User: The target is 5-formyltetrahydrofolate cyclo-ligase from Jeotgalibacillus: MNKKQLRRDKQQQLLSISEESYNKRSCRIHESLFSLKQWQDSSTIGITVSRFPEVDTRRIIERCWEEKKKVAVPRCIPKSRQMIFYELTSFGQLEETFFGLLEPTTTLTPVLSQDIDFLVVPGLLYERNGYRLGFGGGYYDRFLEKYEGKTVSLCFEEQLTDHLPIEHYDLPVKTLIGEGWVKEIV

The starting nanobody is: QVQLQESGGGLVQPGGSLRLSCAASGFTFRSYDMSWVRQAPGEGREWVSSITAGKGETYYADSVKGRFTIARDNVKNTLYLLMDSLKSDDTAVYYCARVLILGFNITVSWGQGTQVTVSS

A model of the two together, with the target as the first chain:
């Protein structure tokens, strides 16, 4: 099984989701997320600002601010494939980079990985034991090597698979949240 | 197969205006972020403006803010760039680009480009 082909095929499938379906299905995932005690008890959320067809995270970020949770958003360092998280208090603190990629400005307050108690980990495909196929680049795989807090991935039903090539150094997330369900990985 | 065909370029005097169009086919246009990128002679490609899928949020490079407007028509599968107050520094080939951003990964499909020349 070729990871590059899996990514390409799944990206095309997800891009076919209609705008109405995307919004409705994201909302169902949000409801499941907000009902978790782990979410309710968390103070600092590590999360990306999503783009279609990723599960919508913008409403999750807004909910964090309504609940007085800190939001930490990553900026990548491509040369080392590392991420630095910065505290975000409004979407206006995102700067436009090439192709309109939005990243937190480096003048914002950095958030150390040990201070993030709830991390939303993105991915393209997930299997039942919490392993994921990322978008490429390995940023979260590298971050997860030293991260010890709660990890949650949000997935549409199309992102579940029974077969995923897993390397010996791949790290699973601890919880998967789908459309109307939650699975804790034991 | 992805096809992006730009048009609307040409010769214009400083202070003038142009509207570029990009006809898109071979993919679900409304599902992709779209961008304009330009390349002046002897230089690398410079991002100009982007418009997102879905809500159609717009972003601009500092060099064009307030002068250029990006727009999309998801019924006609067409991307536009309305350029006002043109300067000689805007002289370049303008490319339409289909963009997919997933996490930090950026995948781009390019058009053939249309020439814009700003000269007195």
């Amino acid at each position: 099984m070729n990871k590059k082909q899996l990514r390409r095929d799944k990206q095309q499938q997800l891009l076919s989701i209609s705008e109405e379906s995307y919004n409705k299905r994201s909302c169902r995932i949000h409801e499941s997320l907000f009902s978790l005690k782990q979410w309710q008890d968390s103070s600092t959320i590590g999360i990306t600002v999503s783009r279609f067809p990723e599960v919508d995270t913008r409403r999750i970020i807004e909910r964090c601010w309504e609940e007085k949770k800190k939001v930490a958003v990553p900026r990548c360092i491509p040369k080392s494939r590392q991420m630095i998280f910065y505290e975000l208090t409004s979407f206006g603190q995102l700067e436009e980079t090439f192709f309109g990629l939005l990243e937190p400005t480096t003048t914002l307050t950095p958030v150390l990985s040990q201070d993030i108690d709830f991390l939303v980990v993105p991915g393209l495909l997930y299997e039942r034991n919490g392993y994921r196929l990322g978008f490429g680049g390995g940023y979260y795989d590298r971050f997860l090597e030293k991260y010890e807090g709660k990890t949650v991935s949000l997935c549409f039903e199309e992102q579940l698979t029974d077969h995923l090539p897993i390397e010996h150094y791949d790290l699973p997330v601890k919880t998967l949240i789908g459309e109307g369900w939650v699975k804790e990985i034991v | 197969q992805v096809q992006l065909q730009e048009s609307g370029g040409g010769l214009v005097q400083p202070g003038g205006s142009l509207r570029l169009s990009c006809a898109a086919s071979g993919f679900t246009f409304r599902s992709y972020d779209m961008s304009w990128v330009r390349q002046a002679p002897g230089e690398g490609r410079e991002w100009v403006s982007s418009i997102t899928a879905g809500k159609g949020e717009t972003y601009y490079a500092d060099s064009v803010k307030g002068r250029f407007t990006i727009a999309r028509d998801n019924v006609k599968n067409t991307l536009y760039l309305l350029m006002d107050s043109l300067k000689s520094d805007d002289t370049a080939v303008y490319y339409c680009a289909r963009v997919l951003i997933l996490g930090f990964n950026i995948t781009v499909s390019w058009g053939q480009g249309t020439q814009v020349t700003v000269s007195s």

Model: All structures and binding effects here are computed predictions, not experimental findings.

User: Numbering each chain sequentially, binder Ile101 in CDR3 touches target Arg51 and Leu101, while binder Phe104 touches target Pro74, Cys76, Met83 and Tyr139. Should I prioritize Ile101 to Trp with Phe104 to Leu?

Model: No, predicted binding falls. The candidate has no reliable placement, so neither substitution can be singled out.

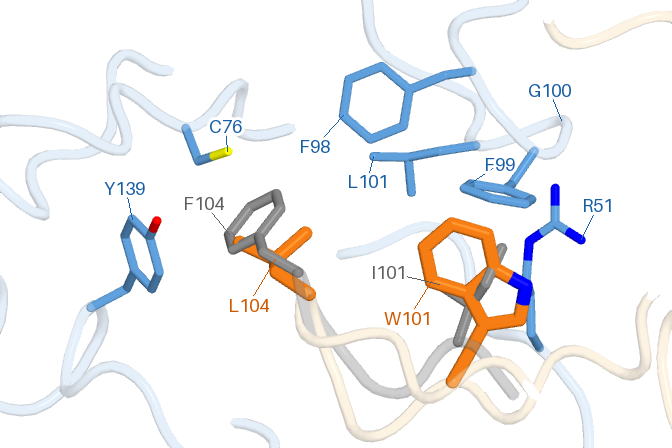
Phe104 to Leu and Ile101 to Trp are overlaid on the earlier pose near target Arg51 and Tyr139, with old side chains gray, new ones orange and target residues blue. These views use one predicted model apiece and draw its polar contacts as dashes; the text goes by what most predictions agree on, which may be fewer bonds.

User: In CDR2, Thr58 grazes target Glu96, and Tyr59 rests against target Glu96 and Leu102. Is Thr58 to Leu with Tyr59 to Arg expected to enhance or reduce affinity?

Model: It is expected to enhance it, and both carry forward. Arg59 forms a salt bridge with target Glu96 and a hydrogen bond to the target's Gly100 backbone. Leu58 makes no lasting contact, so charge pairing is a plausible reason, though neither substitution is tested alone.

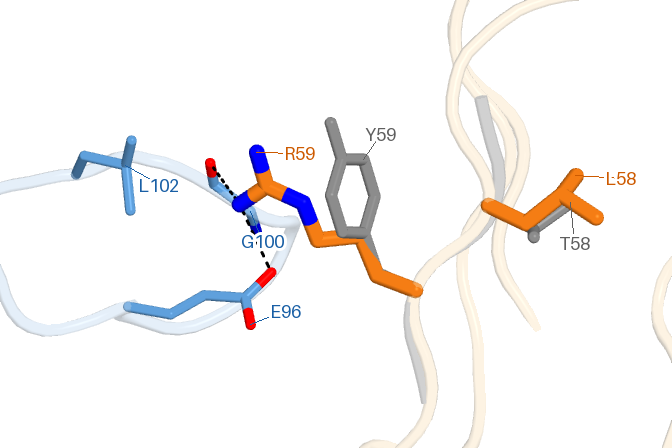
Tyr59 to Arg and Thr58 to Leu appear near target Glu96 and Gly100, with the old binder overlaid on the new pose.

User: Binder Gly103 brushes target Leu101 and Phe135, while Ile101 and Phe104 retain their original partners. Is combining Ile101 to Gln, Gly103 to Met and Phe104 to Ile likely to harm binding?

Model: Yes, severe harm is predicted, with no dependable pose. Replacing glycine may crowd or stiffen the loop, but all three substitutions are suspects.

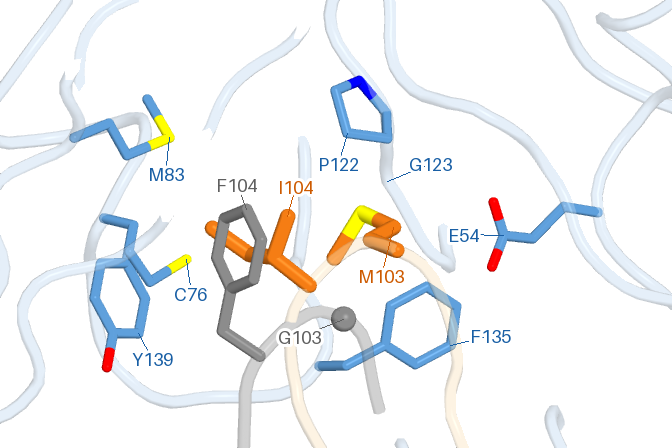
Phe104 to Ile and Gly103 to Met are shown near target Cys76, Phe135 and Tyr139.

User: Binder Ser31 now touches target Gln12, and binder Leu102 meets target Arg7, Gln11 and Phe135. Claim: Ser31 to Met, Leu102 to Ile and Gly103 to Asn together beat the best design so far. Agree or disagree?

Model: Disagree; predicted binding is much worse. Without a trustworthy pose, contacts cannot explain why.

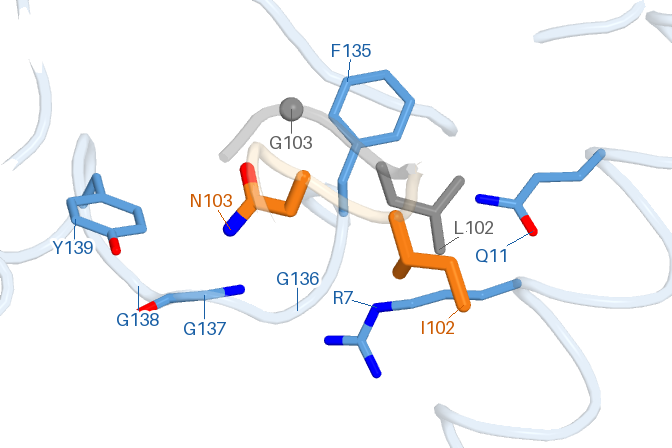
Leu102 to Ile and Gly103 to Asn appear beside target Arg7, Gln11 and Phe135.

User: Binder Tyr32 skims target Arg8, and binder Val99 lies against target Phe99. If we make Tyr32 to Glu, Val99 to Ile and Leu102 to Phe, do we lose affinity?

Model: Yes, predicted affinity falls sharply, and no clear pose emerges. Added charge or bulk could be responsible.

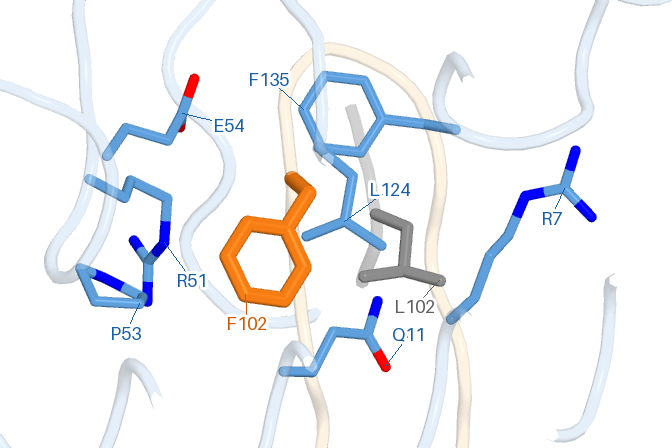
Leu102 to Phe is shown among target Arg7, Gln11 and Phe135.

User: Binder Ser50 lightly touches that same target Phe99. How does Ser50 to Tyr with Val99 to Ala look for binding?

Model: Poor; modelled binding deteriorates. Tyr50 packs against target Phe99 and Gly100 and hydrogen-bonds to target Glu96 and the Gly100 backbone, while Ala99 still reaches Phe99. These contacts do not explain the decline, though alanine may cover the ring less fully.

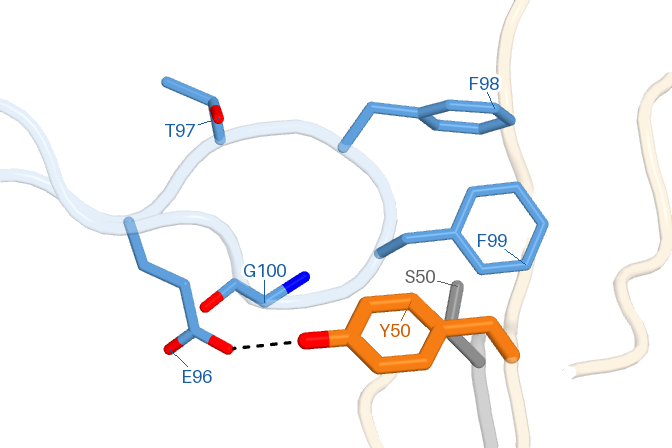
Ser50 to Tyr appears beside target Glu96, Phe99 and Gly100.

User: Should I prioritize Phe104 to Asn alone, replacing the ring that meets target Pro74, Cys76, Met83 and Tyr139?

Model: No, deprioritize it; predicted binding falls. Asn104 keeps only target Cys76. A small polar amide probably fills this largely hydrophobic pocket poorly.

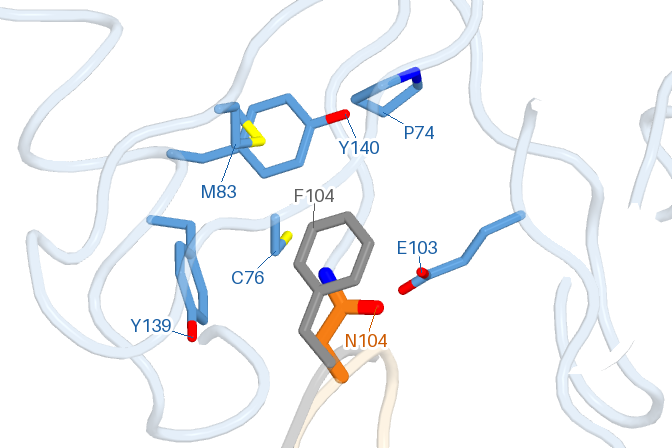
Phe104 to Asn is shown with target Pro74, Cys76, Met83 and Tyr139.

User: Binder Lys55 has no stable partner, Arg59 pairs with target Glu96, and Asn105 grazes target Phe135 and Gly136. Are Lys55 to Pro, Arg59 to Tyr and Asn105 to Asp together expected to enhance or reduce affinity?

Model: They are expected to reduce it greatly, leaving the pose uncertain. Tyrosine cannot keep the salt bridge, but the starting design tolerates it, so the other substitutions may contribute.

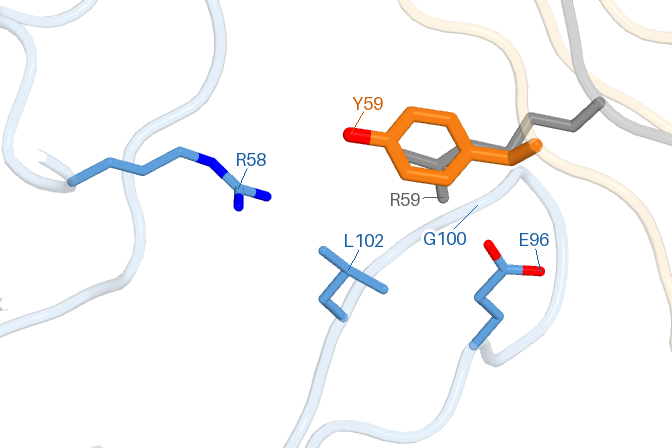
Arg59 to Tyr appears near target Glu96, Gly100 and Leu102.

User: Binder Tyr32 skims target Arg8, Ser35 touches target Phe99, and Ile101 meets target Arg51 and Leu101. Is combining Tyr32 to Phe, Ser35 to Tyr and Ile101 to Glu likely to be harmful?

Model: Yes, it is predicted to be very harmful. No convincing pose results, so crowding around target Phe99 is only one possibility.

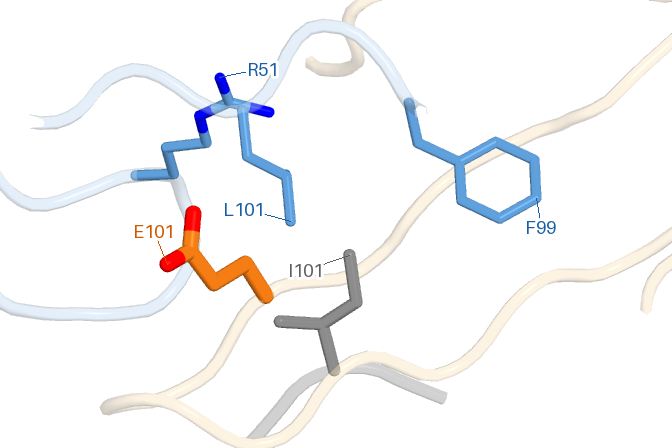
Ile101 to Glu is shown beside target Arg51, Phe99 and Leu101.

User: Gly54 in CDR2 has no consistent target contact. Claim: Gly54 to Phe improves on the best design so far. Agree or disagree?

Model: Agree, it is predicted to bind better and carries forward. Phe54 nestles against target Glu19, Tyr22 and Phe52, probably burying aromatic surface that glycine cannot reach.

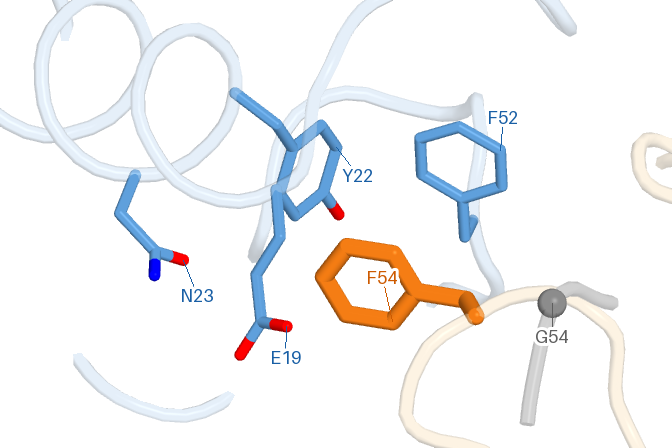
Gly54 to Phe appears near target Glu19, Tyr22 and Phe52, with the old binder overlaid on the new pose.

User: Binder Leu102 now touches target Gln11, Pro53 and Phe135, and the Gly103 backbone hydrogen-bonds to target Glu54. If we make Leu102 to Tyr and Gly103 to Thr, do we lose affinity?

Model: No, predicted affinity is about the same, and the pair is not adopted. Tyr102 hydrogen-bonds to target Gln159 and the Gly123 backbone, and Thr103 adds a bond to target Glu54. The cost of burying polar groups may offset these gains.

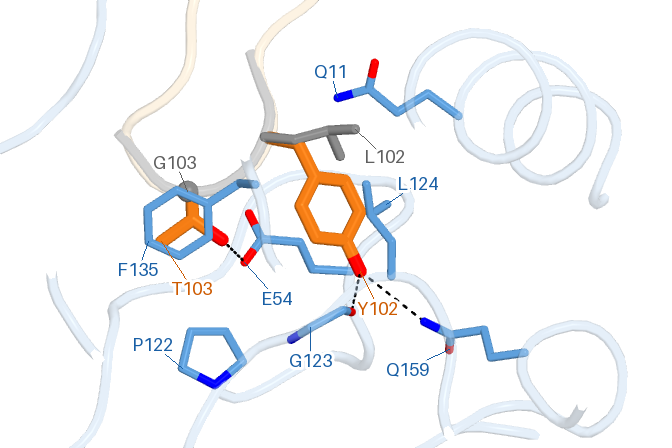
Leu102 to Tyr and Gly103 to Thr are shown with target Glu54, Gly123 and Gln159.

User: At that same site, how does Leu102 to Glu alone look?

Model: Poor; computed binding weakens. Glu102 still touches target Gln11 and Phe135 but loses target Pro53, and binder Gly103 loses its backbone hydrogen bond. In this setting, glutamate apparently gains nothing to compensate.

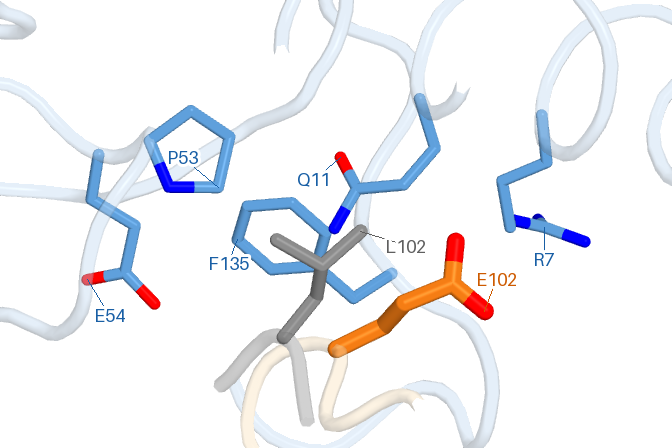
Leu102 to Glu appears among target Gln11, Pro53 and Phe135.

User: Binder Ser31 now grazes target Leu15, and Leu100 touches target Gln11 and Leu15. Should I prioritize Ser31 to Gly and Leu100 to Phe, together with Leu102 to Ile?

Model: No, predicted binding falls. Gly31 and Phe100 keep the same partners, while Ile102 trades target Gln11 for Glu54. These small shifts leave the cause unclear.

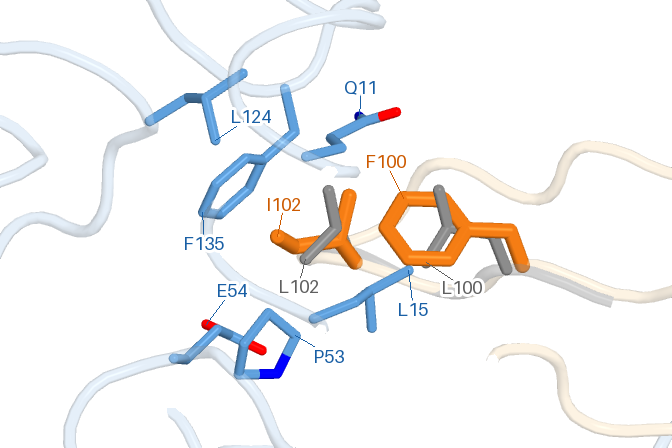
Leu102 to Ile and Leu100 to Phe are shown near target Gln11, Leu15 and Pro53.

User: Binder Ser31 borders target Leu15, Phe54 covers target Glu19, Tyr22 and Phe52, and Asn105 now hydrogen-bonds to the target's Phe135 backbone. Would Ser31 to Tyr, Phe54 to Asn and Asn105 to Met enhance or reduce affinity?

Model: A large reduction is expected. Tyr31 and Met105 gain packing, but Met105 loses the hydrogen bond and Asn54 merely brushes target Glu19. Losing the Phe54 ring probably contributes, given its benefit alone.

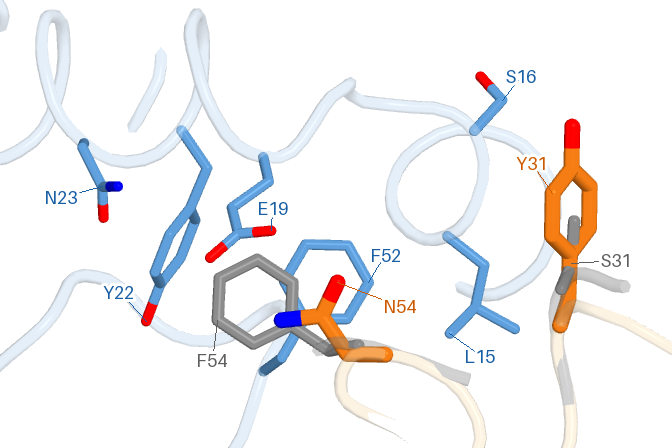
Phe54 to Asn and Ser31 to Tyr appear near target Leu15, Glu19, Tyr22 and Phe52.

User: Binder Thr52 lacks a stable contact, Ser31 grazes target Leu15, and Leu102 meets target Gln11, Pro53 and Phe135. Is combining Ser31 to Leu, Thr52 to Tyr and Leu102 to Glu likely to be harmful?

Model: No, it is predicted to be beneficial, and all three carry forward. Leu31 lies against the target's helical Gln12 and Leu15. New hydrogen bonds link Tyr52 to the target's Phe99 backbone, Glu102 to target Gln11, and binder Thr28 to target Gln12. Since Glu102 alone is unfavorable, its companions probably supply the gain or help it fit.

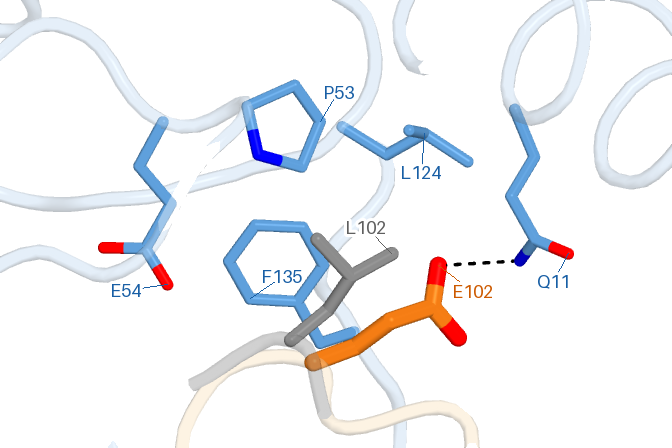
Leu102 to Glu is shown beside target Gln11, Pro53 and Phe135.

User: Binder Asp33 forms a salt bridge with target Arg51, and Val108 touches target Phe99. Claim: Asp33 to Ile with Val108 to Met beats the best design so far. Agree or disagree?

Model: Disagree; predicted binding is far worse. Met108 still reaches target Phe99, but Ile33 loses steady contact. Binder Glu102 also loses its hydrogen bond, and Lys55 a salt bridge with target Glu19. Broken charge pairs are a likely cause, though neither substitution is isolated.

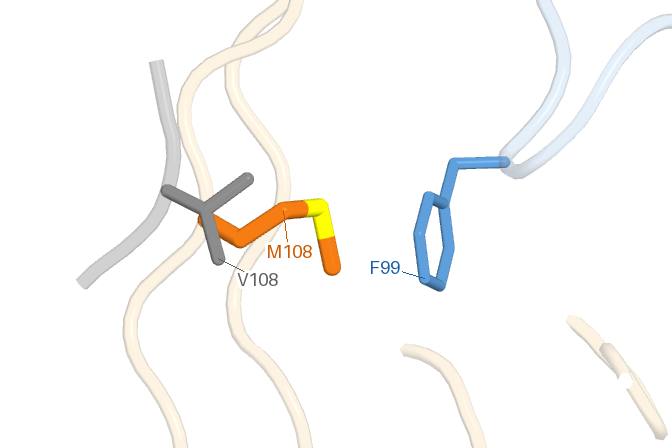
Val108 to Met appears beside target Phe99.

User: Binder Glu102 hydrogen-bonds to target Gln11 and touches target Phe135. If we make Glu102 to Val, do we lose affinity?

Model: Yes, predicted affinity falls. Val102 touches both partners but cannot make that bond, and binder Thr28 loses its bond to target Gln12. Glutamate seems useful here when its surroundings let it hydrogen-bond.

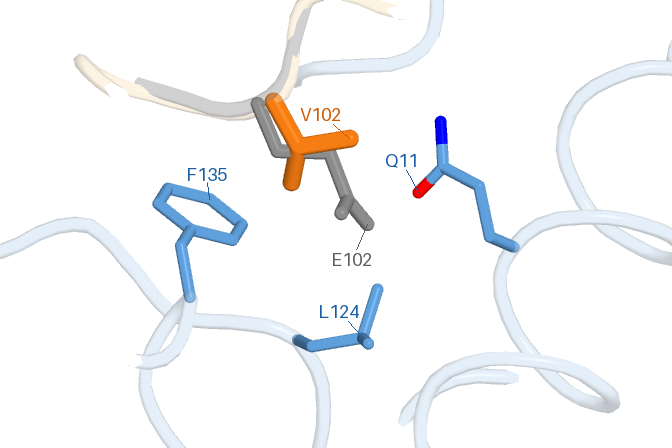
Glu102 to Val is shown with target Gln11, Leu124 and Phe135.

User: Which candidate is best overall?

Model: The one carrying Ser31 to Leu, Thr52 to Tyr, Gly54 to Phe, Thr58 to Leu, Tyr59 to Arg and Leu102 to Glu. It is predicted to bind far better than the start, with moderate confidence in its interface.

Its sequence is: QVQLQESGGGLVQPGGSLRLSCAASGFTFRLYDMSWVRQAPGEGREWVSSIYAFKGELRYADSVKGRFTIARDNVKNTLYLLMDSLKSDDTAVYYCARVLIEGFNITVSWGQGTQVTVSS

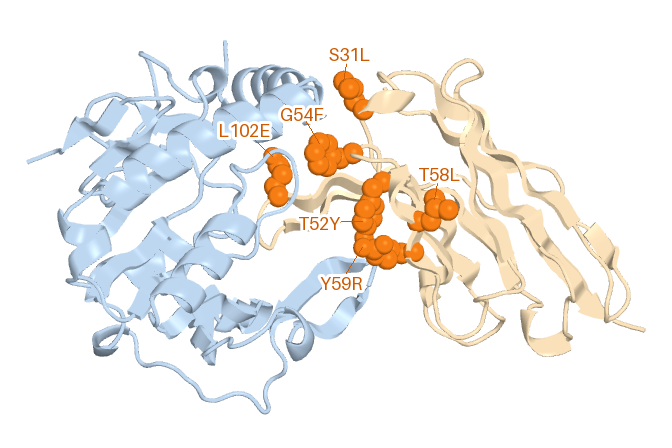
The whole final complex shows the target in pale blue, the binder in pale orange and substituted side chains as orange spheres.

User: What does this target want from a binder?

Model: The predictions favor aromatic rings at two binder positions: Phe54 against target Tyr22 and Phe52, and Phe104 among target Pro74, Cys76, Met83 and Tyr139. They also favor complementary charges, with binder Asp33 facing target Arg51 and Arg59 facing target Glu96, although that evidence comes from combined substitutions.

Hydrophobic Leu31 and hydrogen-bonding Tyr52 and Glu102 are favored as a set. Target Phe99 stays in a mostly nonpolar cradle of binder Ser35, Val37, Trp47, Val99, Ile106 and Val108, and every candidate altering that cradle fares worse, always alongside other substitutions.

The predictions argue against small polar replacements for the two phenylalanines, against breaking the salt bridges, and against assuming that extra contacts alone improve a design.